# Mutating an antibody against a nucleoid-associated protein

A glycine, with no side chain to cover its backbone, sits in a short loop between two strands of the target, a nucleoid-associated protein from a marine sediment metagenome. Nearby helices carry leucines and acidic residues. All structures and binding effects described here are computed, not measured.

Target: MNKKIVGESGAGLVKITLNYLGKAIQVEIDDLIFKETDKQLVSDLFVAALNNVFEKYDTIIKEQIAKTYGIGKNTSLPPLMPGTNGFKN

Starting antibody Fv: VH: QVQLKQSGPGLVQPSQSLSITCTVSGFSLTSYIVHWVRQSPGKGLEWLGVIWSGGSTSYNTPFTSRLSINKDNSKSQVFFKMNSLQSNDTAIYYCARGPTDYDPLFDYWGQGTLVTVSA VL: DILLTQSPVILSVSPGERVSFSCRASQSVSIALHWYQQRTNGSPRLLIKYIKKLESGIPSRFSGSGSGTDFTLSINSVESEDIADYYCQQSRRSPTTFGAGTKLELK

This is the structural model for those sequences.
């Protein structure tokens, strides 16, 4: 499918795209962070973008399942991806 | 359209508690985070704390013993409470939206609540 | 805590002039430096994030530059609506901190 789920961090400095099968298909990295020497900051941005896209994936796919297979208890499904309720700081 | 609208008191007696409700619209509290920042003549803009999208909190160290932030996602409300106010807590208190669960950026701000603590 | 020192305290200019605001950090904040505008009786407004990325809806006459510890906000042609206080903010280290501000006024 051509449908995509995009997570981001740093207000767009890192973007990670999954397809509806949960496979990562693209990473976009702003030029600003390529010159950055603070490796911990860059690593933190990638972690945040991953967690953001995992949360979006879980929400979107649960909604898609509910629409496709009708009304039931599908909205109470367990998390589909690791870290969908992860916190930062 | 994104809005943060604050309720709140004007005059507070020393040692009493401050409570402010921030009612948000145009976004979900399950997707965005809310920070609290105050602005005073003595210390300028000062970050106080945050409630994350998942409901956990982080507070600036000087306030950890007297600050409590809570929210009700279904009512789109964030509740700020600070105990044991003194005259140096006189400030304008803001709620502000952070666009992600990372880096405290404040892309939308409430109108502010002026809090005066009598001497 | 990271101290942000803004200079000068007051900038007085005529409309159409170019102005620059300085922000200096007590230690490196990498790219995590942001700028806010606050008009009289208003709330702060995000202008620029991550040194130079213009927030949506902000006029292109605003720009940012710098690195590490020294940062600059510029307005290439000041308009009357730009009269405000301007603040820098670092988000590299907790707690996030702000500068004391620079006031822009008309001559």
């Amino acid at each position: 499918m051509n449908k995509k789920i995009v997570g981001e961090s740093g207000a767009g400095l890192v973007k990670i795209t999954l397809n509806y099968l949960g496979k990562a298909i693209q990473v976009e990295i702003d030029d600003l962070i390529f010159k950055e020497t603070d490796k911990q900051l860059v690593s933190d941005l990638f972690v945040a973008a991953l967690n953001n896209v995992f949360e979006k994936y879980d929400t979107i796919i649960k909604e898609q399942i509910a629409k496709t297979y009708g009304i039931g208890k599908n909205t109470s499904l367990p998390p589909l991806m690791p870290g969908t309720n992860g916190f930062k700081n | 359209q994104v809005q943060l609208k604050q309720s709140g008191p004007g005059l507070v007696q020393p040692s009493q508690s401050l409570s402010i409700t921030c009612t948000v619209s145009g976004f979900s509290l399950t997707s965005y985070i809310v920070h609290w920042v105050r602005q005073s003549p003595g210390k300028g803009l000062e970050w106080l704390g945050v409630i994350w999208s998942g409901g956990s909190t982080s507070y600036n160290t000087p306030f950890t013993s007297r600050l409590s932030i809570n929210k009700d996602n279904s009512k789109s409300q964030v509740f700020f409470k600070m105990n044991s106010l003194q005259s140096n807590d006189t400030a304008i208190y803001y709620c502000a939206r952070g666009p992600t669960d990372y880096d405290p950026l404040f892309d939308y701000w409430g109108q502010g609540t002026l809090v005066t603590v009598s001497a | 805590d990271i101290l942000l020192t803004q200079s000068p305290v007051i900038l007085s200019v005529s409309p159409g002039e170019r102005v620059s605001f300085s922000c200096r950090a007590s230690q490196s904040v990498s790219i995590a430096l942001h700028w806010y505008q606050q008009r009289t009786n208003g709330s702060p407004r995000l202008l620029i994030k991550y040194i130079k990325k213009l927030e949506s809806g902000i006029p292109s006459r605003f720009s940012g530059s710098g690195s590490g510890t020294d940062f600059t906000l510029s307005i290439n042609s000041v308009e009357s609506e730009d009269i405000a206080d301007y603040y820098c903010q670092q988000s590299r280290r907790s707690p996030t901190t702000f500068g004391a501000g620079t006031k822009l006024e008309l001559k």

H: and L: mark the antibody's heavy and light chains, each numbered sequentially. Unprefixed residues belong to the target. Each design is compared with the reference, the best design so far.

## 1. L:Y50Q

L:Tyr50 lies in CDR-L2, with contacts unknown because the starting antibody cannot be placed reliably. Glutamine is flagged as probably binding more loosely than the reference. This variant has no dependable pose either, so contacts offer no explanation.

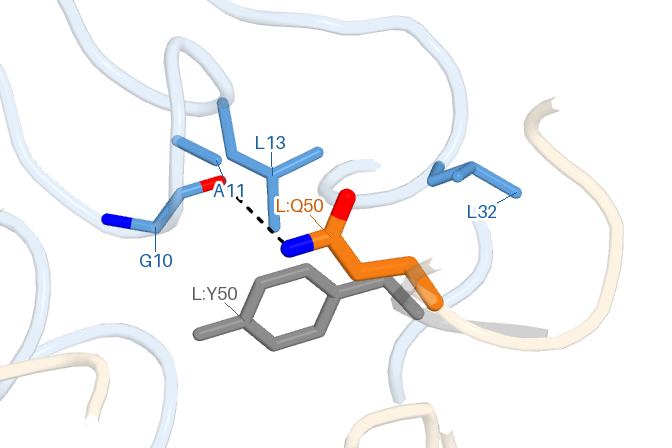
L:Y50Q near Gly10, Ala11 and Leu13, with the old side chain gray, the new one orange and target residues blue. The close-ups each come from a single predicted structure, whose polar contacts are dashed; the text follows the consensus of the predictions, so the two can differ.

## 2. L:A32V

L:Ala32, in CDR-L1, likewise has no known contacts. Against the target, the valine variant is predicted to outperform the reference, and replaces it. L:Val32 packs against Leu41, suggesting that its extra methyl groups reach a hydrophobic surface alanine cannot.

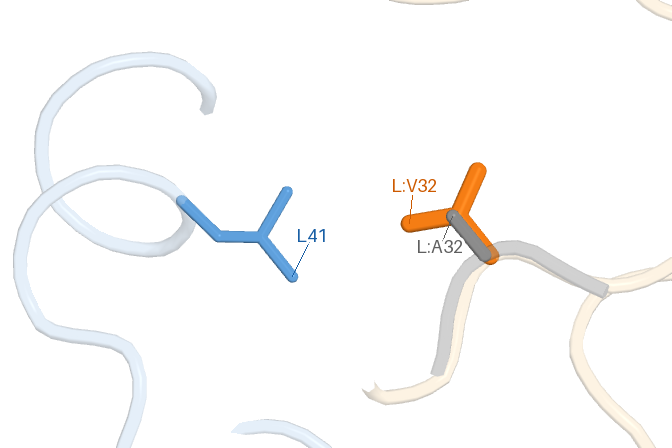
L:A32V beside Leu41.

## 3. H:Y102V

H:Tyr102, in CDR-H3, lies against Leu41, Asp44, Leu45 and Ala48. With valine, predicted affinity declines. The new residue touches Ser9 instead, while L:Ile31 replaces L:Lys53 against Leu32. Valine is probably too small to cover the helix face as the ring does.

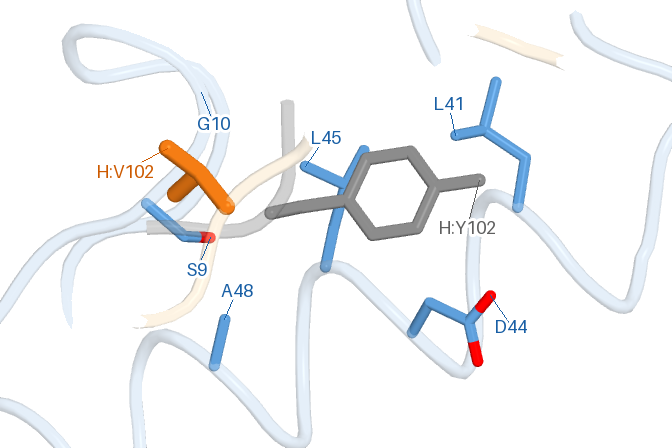
H:Y102V with Ser9, Leu41, Asp44, Leu45 and Ala48.

## 4. L:V32P

Proline replaces the valine that rests on Leu41. The model flags this design as probably looser than the reference, and its pose becomes uncertain. Although nonpolar, proline may distort the loop or fall short of the leucine.

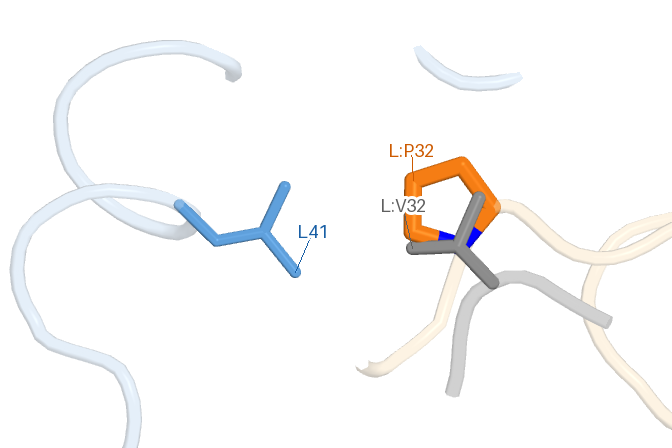
L:V32P beside Leu41.

## 5. H:T100Y, L:S30K and L:K49L

H:Thr100 in CDR-H3 makes no consistent contact, L:Ser30 in CDR-L1 hydrogen-bonds to Glu36, and framework residue L:Lys49 touches Ala11. The triple variant is predicted to perform worse than the reference. No reliable pose emerges, and the three effects cannot be separated.

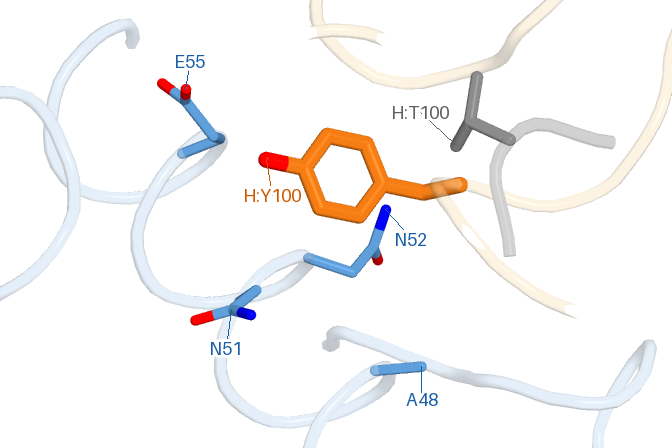
H:T100Y near Ala48, Asn52 and Glu55.

## 6. H:D101V, L:S30P and L:R92I

H:Asp101 in CDR-H3 has no stable partner, while L:Ser30 bonds to Glu36. L:Arg92 in CDR-L3 forms a salt bridge with Asp38 and leans on Leu41. Predicted affinity declines sharply, and the pose is uncertain. Isoleucine cannot make that salt bridge, though any of the mutations could contribute.

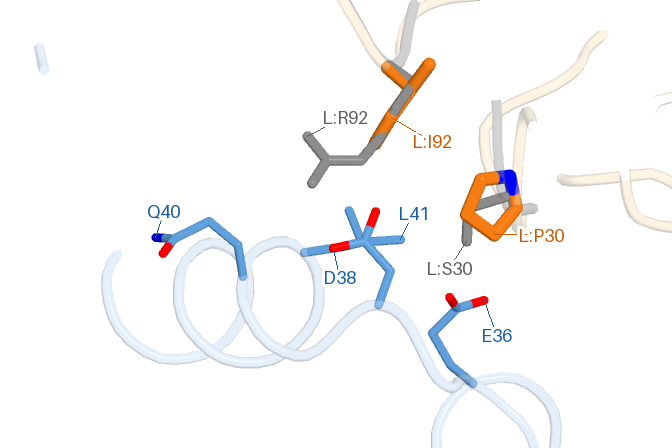
L:S30P and L:R92I laid onto the reference pose, near Glu36, Asp38 and Leu41.

## 7. L:S30M

Here only the serine bonded to Glu36 changes. Methionine is flagged as probably far looser than the reference, and the antibody cannot be placed with confidence. Crowding by the longer side chain, loss of the hydrogen bond, or both could be responsible.

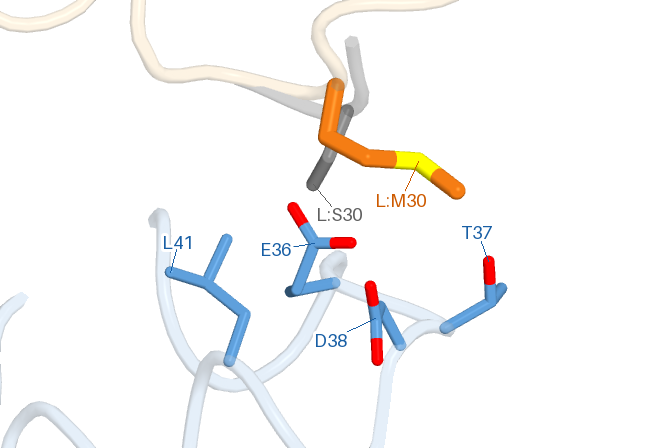
L:S30M near Glu36, Asp38 and Leu41.

## 8. H:P104V, L:S30A and L:K52D

H:Pro104 in CDR-H3 lacks a regular contact, and L:Ser30 bonds to Glu36. L:Lys52 in CDR-L2 touches Leu32 and lies near Lys35, another positive charge. This design is predicted to perform far better, and all three mutations enter the reference.

H:Val104 also lacks a regular contact, L:Ala30 grazes Glu36, Asp38 and Leu41, and L:Asp52 only brushes Leu32. Elsewhere, H:Asp103 gains a hydrogen bond to the Gly10 backbone and L:Tyr50 meets Ala11, while H:Tyr102 leaves Leu41 and L:Lys53 leaves Leu32. No single mutation can take credit. The serine's hydrogen bond appears dispensable here, making bulk the likelier problem with methionine.

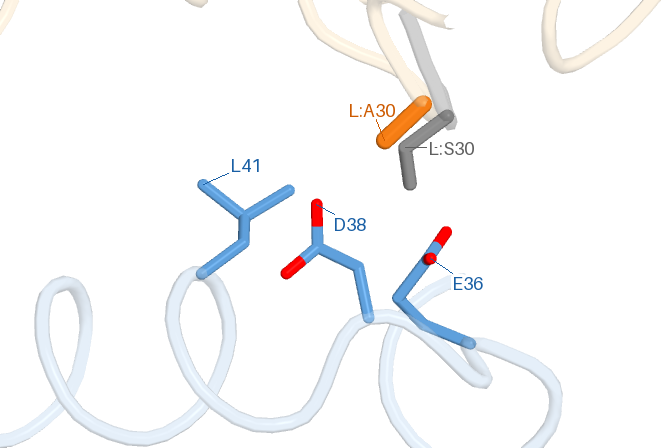
L:S30A near Glu36, Asp38 and Leu41.

## 9. L:I31T

L:Ile31, in CDR-L1, lightly touches Leu13, Leu32, Ile33, Glu36 and Leu41. With threonine, computed affinity declines. The slight contacts with Leu32 and Ile33 disappear, suggesting that this mostly hydrophobic pocket prefers the larger, nonpolar side chain.

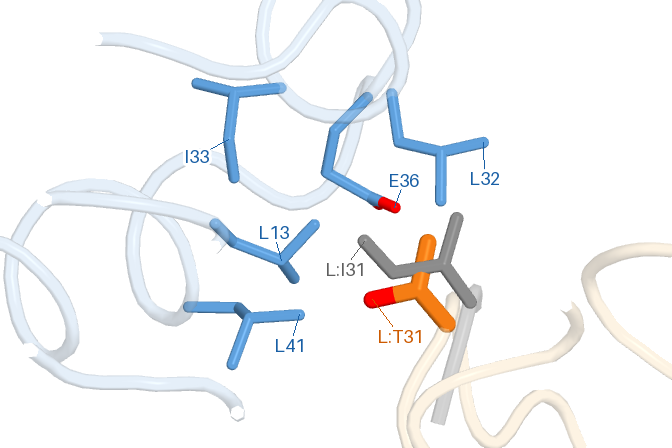
L:I31T among Leu13, Leu32, Ile33, Glu36 and Leu41.

## 10. L:Y50A

L:Tyr50 now covers Gly10, Ala11 and Leu13. Alanine is flagged as probably much looser than the reference, and leaves no trustworthy pose. Since glutamine also fares worse, a broad ring seems suited to lying over these small loop residues.

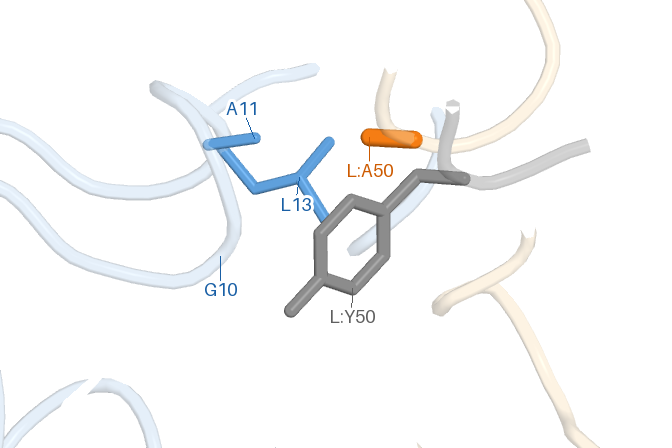
L:Y50A beside Gly10, Ala11 and Leu13.

## 11. H:D103G, L:A30G and L:R92Y

H:Asp103, in CDR-H3, hydrogen-bonds to the backbone of Gly10 and Ala11. L:Ala30 skims Glu36, Asp38 and Leu41, and L:Arg92 pairs with Asp38 while touching Leu41. The variant is predicted to perform far worse than the reference, with its placement unresolved. Two polar anchors are removed and glycines may loosen the loops, but the individual costs are unknown.

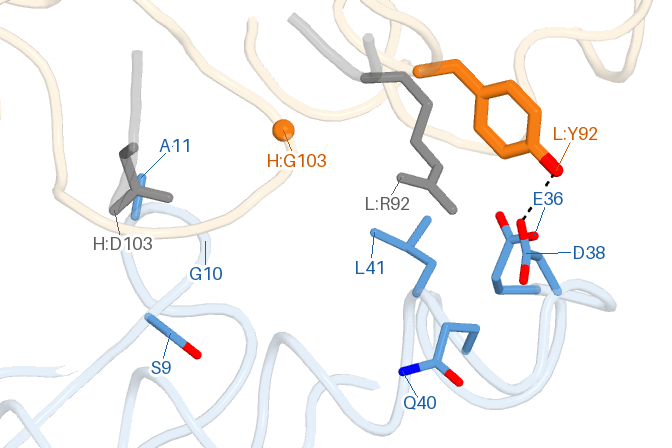
L:R92Y and H:D103G with Gly10, Ala11, Asp38 and Leu41.

## 12. L:R92H

This time the arginine contacting Asp38 and Leu41 changes alone. Modelled affinity declines. Histidine still touches Leu41, and L:Lys53 picks up Leu13, but the salt bridge to Asp38 becomes a hydrogen bond. A shorter, mostly neutral side chain probably complements the aspartate less well.

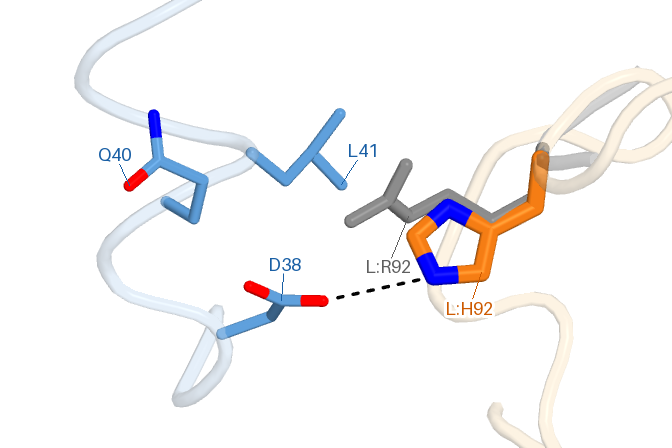
L:R92H beside Asp38, Gln40 and Leu41.

## 13. H:D103R

Arginine replaces the aspartate bonded to the Gly10 and Ala11 backbone. It is flagged as probably far looser than the reference, and yields no credible pose. A carboxylate can accept hydrogen bonds from backbone amides, a role that arginine's side chain, like glycine, presumably cannot fill.

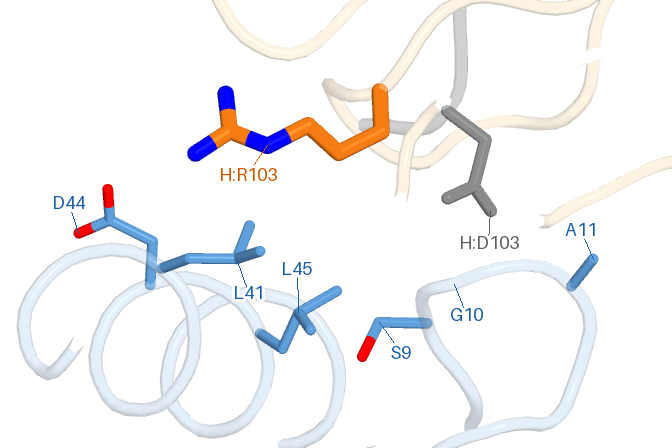
H:D103R laid onto the reference pose, near Ser9, Gly10 and Ala11.

## 14. L:D52K

L:Asp52, in marginal contact with Leu32, reverts to lysine. The variant is predicted to perform on par with the reference, so aspartate stays. Both L:Lys52 and L:Ile51 pack on Leu32 without evident benefit. Charge here seems to matter little, so design 8 probably owes its gain mainly to one or both of its other mutations.

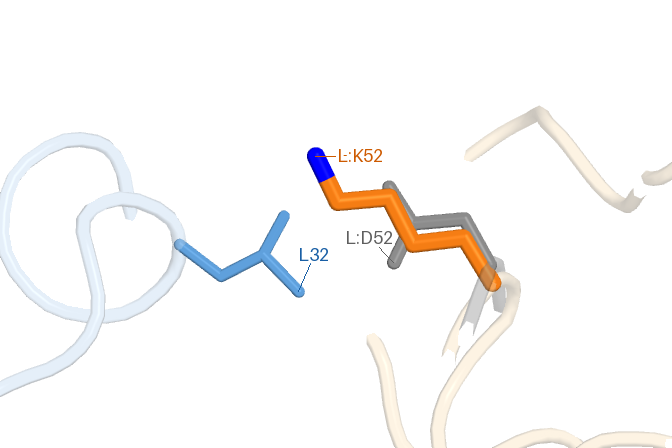
L:D52K beside Leu32.

## 15. H:L105Y

H:Leu105, in CDR-H3, has no lasting contact with the target. With tyrosine, predicted affinity improves, and this design becomes the reference. The ring packs on Ala11, probably bridging a gap that the shorter leucine leaves open.

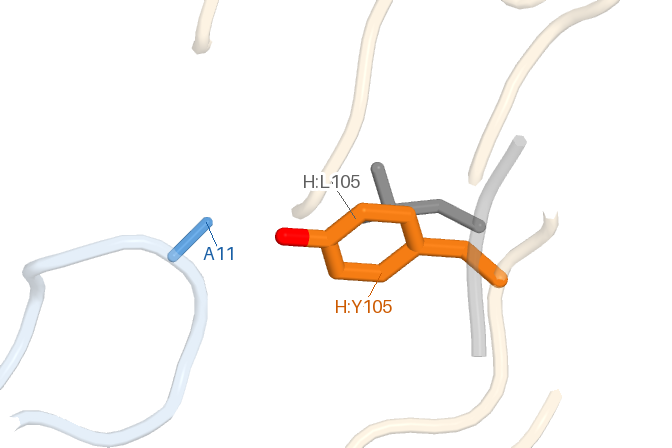
H:L105Y beside Ala11.

## 16. L:I51L

L:Ile51, in CDR-L2, does not consistently reach the target. Leucine is flagged as probably tighter than the reference, and is kept. Both L:Leu51 and L:Ile31 now pack on Leu32, while L:Tyr50 loses Ala11. The two isomers have the same size, so leucine's more distant branch point probably gives the better fit.

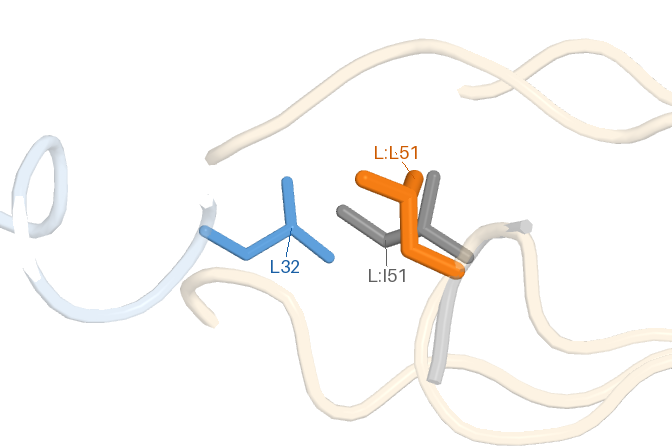
L:I51L beside Leu32.

## What the target wants

Design 16 is the best overall, combining H:P104V, H:L105Y, L:S30A, L:A32V, L:I51L and L:K52D. It is predicted to bind far better than the starting antibody, with a confidently modelled interface.

Final design: VH: QVQLKQSGPGLVQPSQSLSITCTVSGFSLTSYIVHWVRQSPGKGLEWLGVIWSGGSTSYNTPFTSRLSINKDNSKSQVFFKMNSLQSNDTAIYYCARGPTDYDVYFDYWGQGTLVTVSA VL: DILLTQSPVILSVSPGERVSFSCRASQSVAIVLHWYQQRTNGSPRLLIKYLDKLESGIPSRFSGSGSGTDFTLSINSVESEDIADYYCQQSRRSPTTFGAGTKLELK

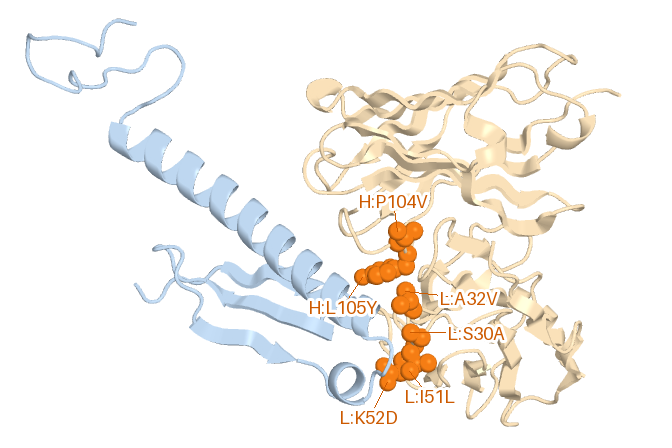
The final complex, with the target pale blue, the antibody pale orange and side chains that differ from the start as orange spheres.

The predictions favor aromatic rings at three positions: H:Tyr102 on the helix at Asp44, Leu45 and Ala48, L:Tyr50 over Gly10 and Leu13, and H:Tyr105 on Ala11, which L:Lys49 also touches. They favor aliphatic partners for the target's leucines, with L:Val32 on Leu41 and both L:Ile31 and L:Leu51 on Leu32.

The favored polar anchors are H:Asp103, bonded to the Gly10 backbone, and L:Arg92, paired with Asp38. L:Lys53 also forms a salt bridge with Asp30, and H:Asp101 sits near the like-charged Glu55, but neither is tested alone.

The predictions argue against shrinking H:Tyr102 or L:Tyr50, replacing either anchor, making L:31 smaller and polar, or putting proline at L:32. They favor keeping L:30 small, as alanine, while L:52 tolerates either charge.